# An antibody against the strands and loops of a Sphingomonas ASCH domain

The surface covered by this antibody Fv was a patch of β-strands bordered by loops and helical segments, on an ASCH domain-containing protein from an unclassified Sphingomonas. It mixed acidic side chains with small hydrophobic areas. All structures and binding outcomes described here were computed, and none was measured.

Target: MKRIGLKSAYFPLVANGQKRSTIRAGAKTDLVGPAMLVAGSQSIAIAISEVVVKPYAALTEDDARLDGFASLAELIAALESFYPYLGPADPVSILHFEPMEITR

Starting antibody: VH: EVQLVQSGAEVKKPGASVKVSCKASGFGFTSSYMHWVRQRPGQGLEWIGWIDSYSRETMFDPKFQGKARITVDASISTAYLELSRLRSDDTAVYYCSRRAGKYWGQGTLVTVSS VL: AVVMTQTPLSLPVTLGQPASISCKSSQSLLRSDGSTRLNWFQQRPGQSPKRLIYLVSMRSSGVPDRFSGSGSGTDFTLKISRVEAEDLGVYYCWQYSLDPSTFGQGTKLEIK

Antibody residues carry H: or L: for the heavy or light chain, and unprefixed residues belong to the target. Numbering is sequential along each chain. Each mutant was made from, and compared with, the baseline, meaning the best design up to that point.

## The light-chain framework and CDR-H1

The framework substitution L:Y54F outperformed the starting antibody in silico and became the baseline. L:Tyr54 had rested against the strand residues Ala47 and Glu98, and phenylalanine kept these neighbours while adding Ser49. Removing the hydroxyl probably let the ring sit more snugly.

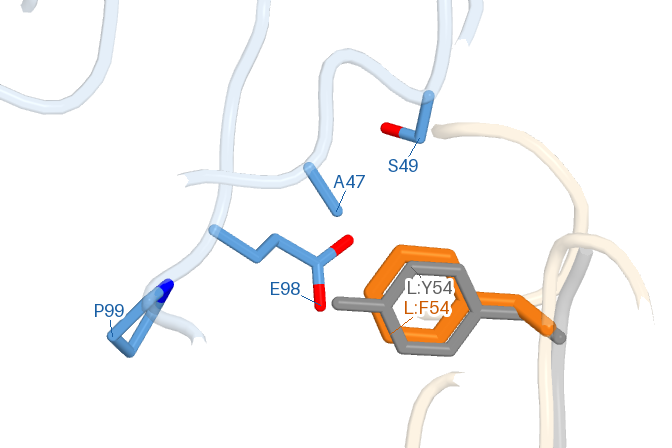
L:Y54F, with the old side chain in gray, the new one in orange, and target residues Ala47, Ser49 and Glu98 in blue. These views use one predicted model apiece and draw its polar contacts as dashes; the discussion ignores those that don't recur across predictions.

With H:T30I, in CDR-H1, the modelled interaction got weaker, so threonine stayed. Its hydrogen bond to Lys54 gave way to packing against Asp62. Isoleucine is branched like threonine but lacks the hydroxyl, which likely made it a poorer partner for this charged patch.

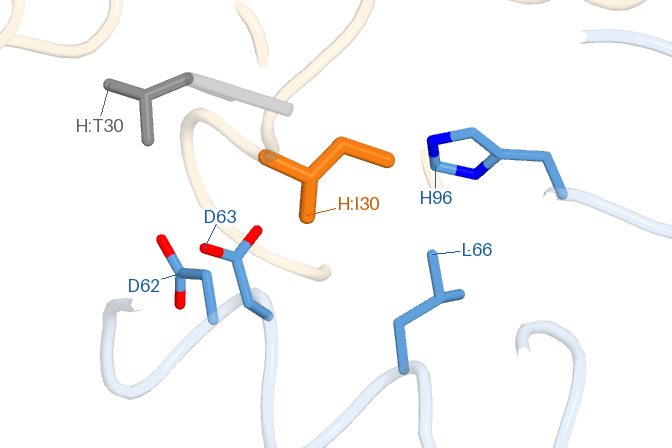
H:T30I near Asp62, Asp63 and Leu66, with the old binder superimposed on the new pose.

H:Y33F, in the same loop, performed about as well as the baseline in silico and was not kept. Either ring lay against Glu50 and Val52, and the backbone hydrogen bond to Glu50 persisted. The hydroxyl apparently contributed little.

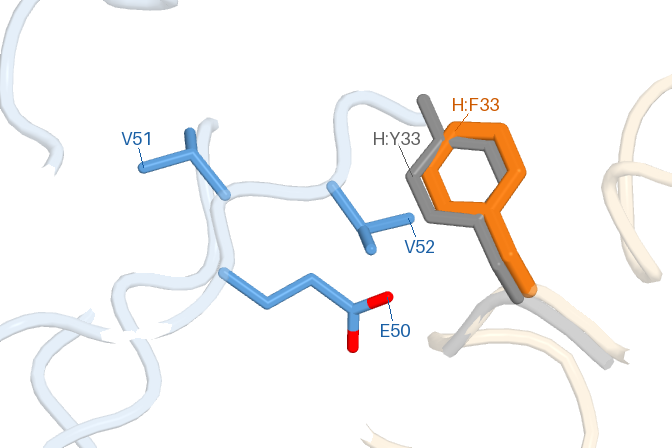
H:Y33F beside Glu50, Val51 and Val52.

The nearby substitution H:S31D underperformed in silico and was dropped. Serine had hydrogen-bonded to Lys54 and Asp63. Aspartate lost those bonds, though it kept the backbone bond to His96 and packed against that residue, and H:Tyr33 lost contact with Val52. A carboxylate was probably unwelcome so near Asp63, where serine could donate a hydrogen bond.

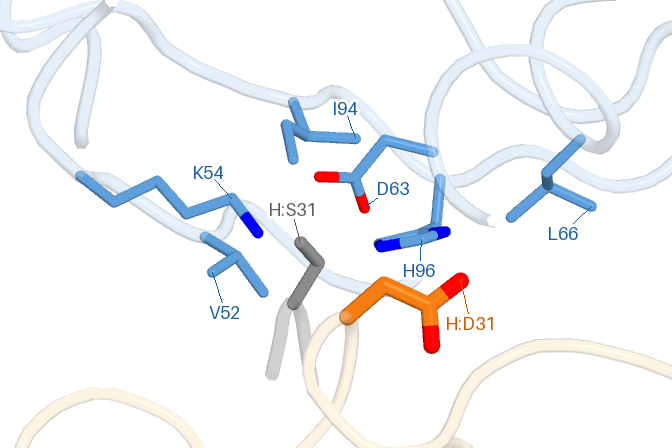
H:S31D among Val52, Lys54, Asp63 and His96.

## CDR-L1 and the Asp30 loop

L:D33N strengthened the modelled interaction and joined the baseline. Aspartate had simply lain against Asp30, acid beside acid. Asparagine kept that contact and hydrogen-bonded to the backbone of Asp30 and Val32, while L:Ser35 gained a bond to the Val32 backbone. The amide likely helped by removing charge repulsion and supplying a donor of nearly the same shape.

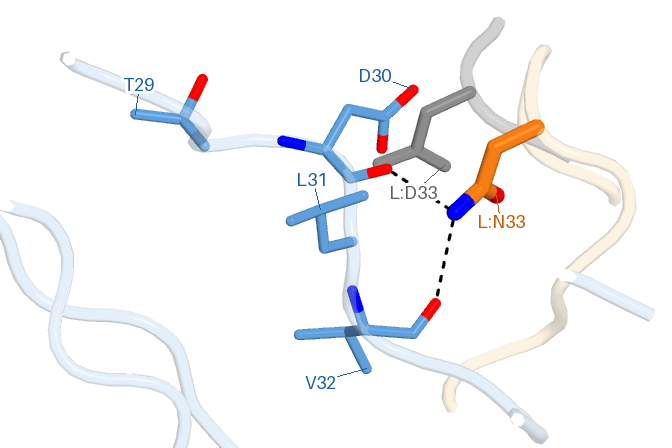
L:D33N next to Asp30, Leu31 and Val32.

## CDR-L2 and the heavy-chain loops

A mutant combining H:F27G, H:S53D and L:M58I outperformed the baseline in silico, and all three substitutions were carried forward. H:Phe27 had only grazed Asp62, Arg65 and Leu66, and glycine just brushed Asp62. Neither residue at H:53, in CDR-H2, made lasting contact with the target. In CDR-L2, L:Met58 had touched Pro34, Met100 and Ile102, whereas isoleucine settled on Ala47 and Met100. A compact hydrophobic residue may have suited that patch, but the gain could not be assigned to any one substitution.

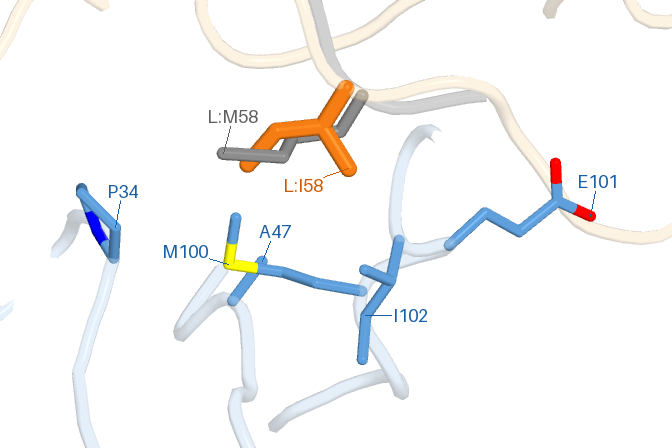
L:M58I with Pro34, Ala47, Met100 and Ile102.

Together, H:G28R, H:R99H and L:S60G made the modelled interaction much weaker, and they were discarded. H:Gly28 had skimmed Asp62, but arginine put a positive charge near Arg20. In CDR-H3, H:Arg99 had formed a salt bridge with Glu50 and leaned on His96, whereas the shorter, mostly neutral histidine made only glancing contacts. Position L:60 hardly reached Glu101 either way. Elsewhere, H:Thr30 lost its bond to Lys54, and H:Lys102 lost its salt bridge with Glu98 and came near Arg20. Poorer charge pairing was a plausible cause, though the individual effects were not separated.

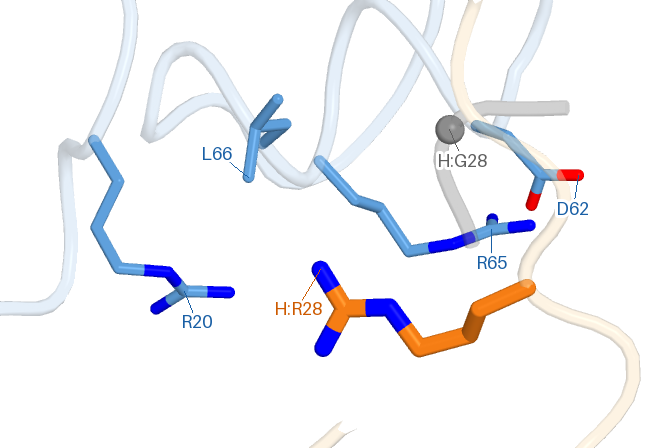
H:G28R near Arg20, Asp62 and Arg65, with the old binder superimposed on the new pose.

The combination of H:G27F, H:K102M and L:F54Y underperformed by a wide margin in silico, leaving the baseline unchanged. The restored H:Phe27 packed against Arg65 and Leu66. Methionine at H:102, in CDR-H3, still touched Glu98 but could not form lysine's salt bridge, and L:Tyr54 gave up the Ser49 contact. Tyrosine had already proved the poorer choice there, and the missing charge may have added to the cost.

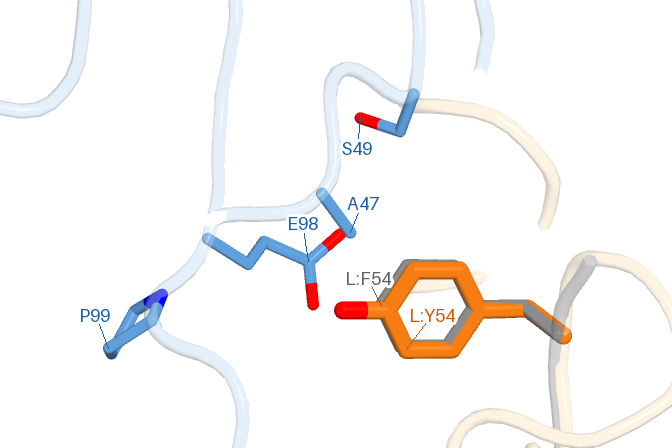
L:F54Y beside Ala47, Ser49 and Glu98.

On its own, L:I58F weakened the modelled interaction and was not retained. The ring kept isoleucine's contacts with Ala47 and Met100 and added Pro34 and Ile102. Across the interface, however, the hydrogen bonds from H:Thr30 to Lys54 and H:Ser31 to Asp63 disappeared, as did the H:Lys102 bridge to Glu98. The bulkier residue may have shifted the whole antibody, trading polar bonds for packing.

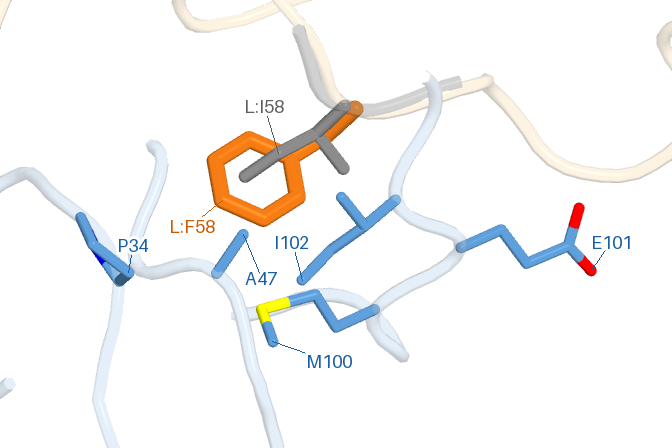
L:I58F among Pro34, Ala47, Met100 and Ile102.

L:I58Y underperformed heavily in silico, so isoleucine remained. Tyrosine reached the same residues as phenylalanine, and H:Thr30 again lost its bond to Lys54. This fitted the idea that an aromatic ring disturbed the pose, although the contacts did not explain why tyrosine cost more.

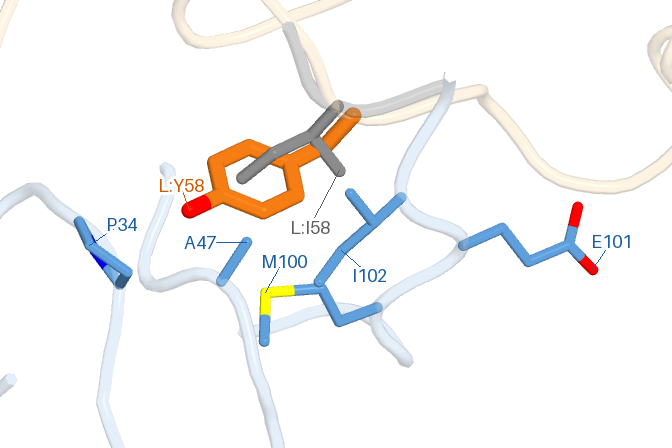
L:I58Y among Pro34, Ala47, Met100 and Ile102.

## The strand around Ser49 and Glu50

When H:S32F, L:F54K and L:Y96S were introduced together, the modelled interaction got far weaker, and none was kept. In the baseline, H:Ser32 hydrogen-bonded to Glu50, L:Phe54 covered Ala47, Ser49 and Glu98, and L:Tyr96 of CDR-L3 bonded to the Ser49 backbone. The mutant could not be placed reliably on the target, so its contacts were unknown. Altering several partners of one strand may have been too disruptive, but no single substitution could be blamed.

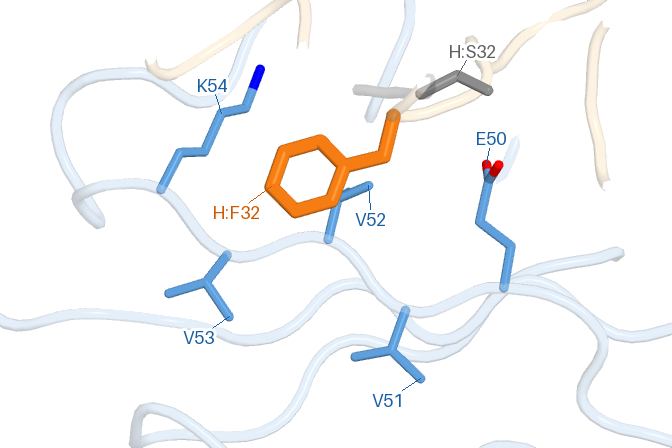
H:S32F near Glu50, Val52 and Lys54, with the mutant superimposed on the earlier design's pose.

## The light-chain loops

The reversal L:N33D underperformed in silico, and asparagine stayed. Aspartate still touched Asp30, but the hydrogen bonds to the target loop's backbone vanished, including that from L:Ser35. The H:Lys102 bridge to Glu98 went too. This supported the inference that the site preferred a neutral donor to an acid.

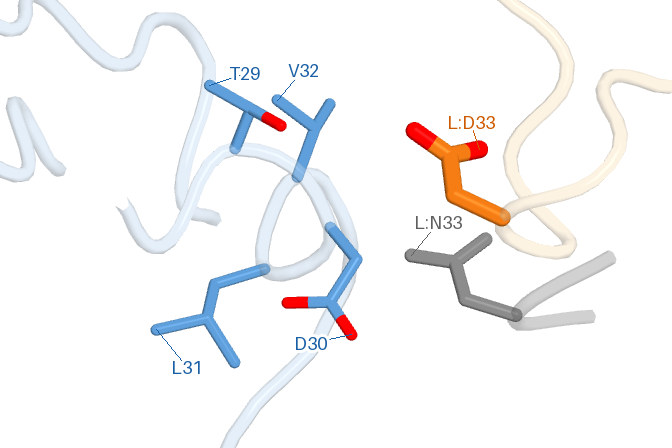
L:N33D next to Asp30, Leu31 and Val32.

L:L55G, in CDR-L2, left the modelled interaction much weaker and was rejected. Leucine had lain over Gly33, whereas glycine made no persistent contact, and H:Lys102 again lost its salt bridge. A target glycine leaves room for a partner's side chain, and leucine probably filled that space. Glycine may also have made the antibody loop more flexible.

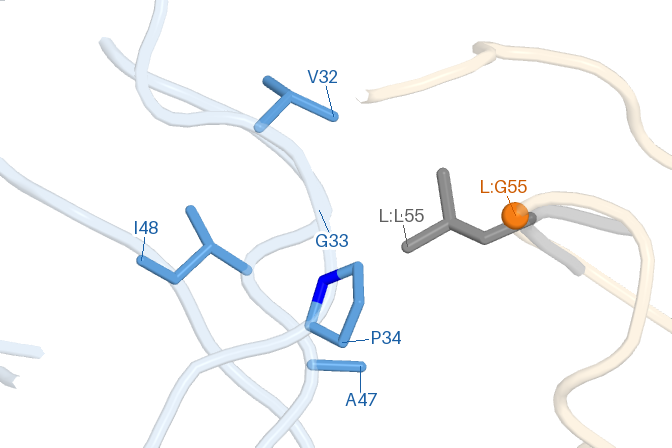
L:L55G opposite Val32, Gly33 and Pro34.

After L:S61H, also in CDR-L2, the modelled interaction was essentially unchanged, and serine was retained. Neither residue engaged the target consistently, which probably explained the tolerance.

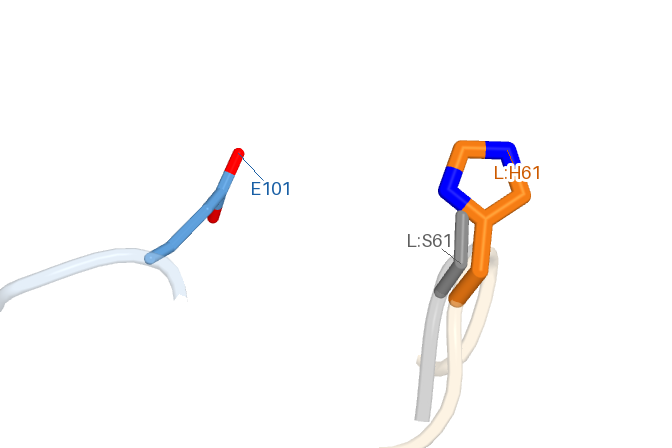
L:S61H shown with Glu101.

## CDR-H2 and the patch around Pro55

The heavy-chain substitution H:Y54V greatly underperformed in silico and was not adopted. Tyrosine had spanned the target's Lys54, Pro55 and Ala58, while valine reached only Lys54. H:Thr30 and H:Ser31 picked up some packing, but the H:Thr30 hydrogen bond to Lys54 and the H:Lys102 bridge to Glu98 were lost. Aromatic rings pack well against proline, and this one may also have steadied the heavy chain.

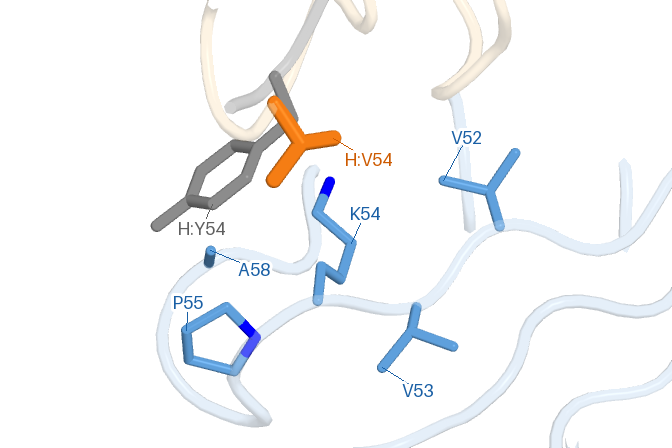
H:Y54V beside the target's Lys54, Pro55 and Ala58.

## The interface as a whole

The best design carried H:F27G, H:S53D, L:D33N, L:Y54F and L:M58I. It far outperformed the starting antibody in silico, and its interface was predicted with confidence.

Final antibody: VH: EVQLVQSGAEVKKPGASVKVSCKASGGGFTSSYMHWVRQRPGQGLEWIGWIDDYSRETMFDPKFQGKARITVDASISTAYLELSRLRSDDTAVYYCSRRAGKYWGQGTLVTVSS VL: AVVMTQTPLSLPVTLGQPASISCKSSQSLLRSNGSTRLNWFQQRPGQSPKRLIFLVSIRSSGVPDRFSGSGSGTDFTLKISRVEAEDLGVYYCWQYSLDPSTFGQGTKLEIK

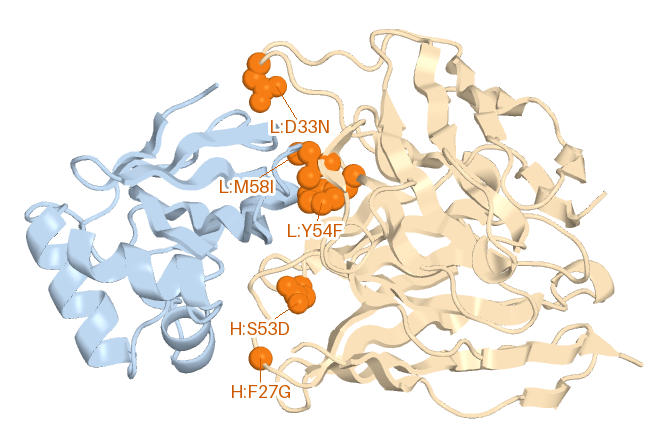
The final complex, with the target in pale blue, the antibody in pale orange, and side chains that differ from the start as orange spheres.

Against the target's acidic areas, the predictions favored neutral hydrogen-bond donors: L:Asn33 at the Asp30 loop and H:Ser31 at Asp63, with H:Thr30 bonding to nearby Lys54. The best design also paired H:Arg99 with Glu50, H:Lys102 and L:Arg51 with Glu98, L:Arg31 and L:Arg37 with Asp30, and L:Arg59 with Glu101. These basic residues were never changed singly, nor were the strand partners H:Ser32 and L:Tyr96, so their individual worth remained uncertain.

For packing, the predictions favored a side chain sized to each site: tyrosine at H:54, phenylalanine at L:54, either ring at H:33, leucine at L:55 and a compact isoleucine at L:58. They argued against acids at H:31 or L:33, a hydrophobic replacement for H:Thr30, trimming H:Tyr54 or L:Leu55, and aromatic rings at L:58, where extra local contact came with the loss of polar bonds elsewhere.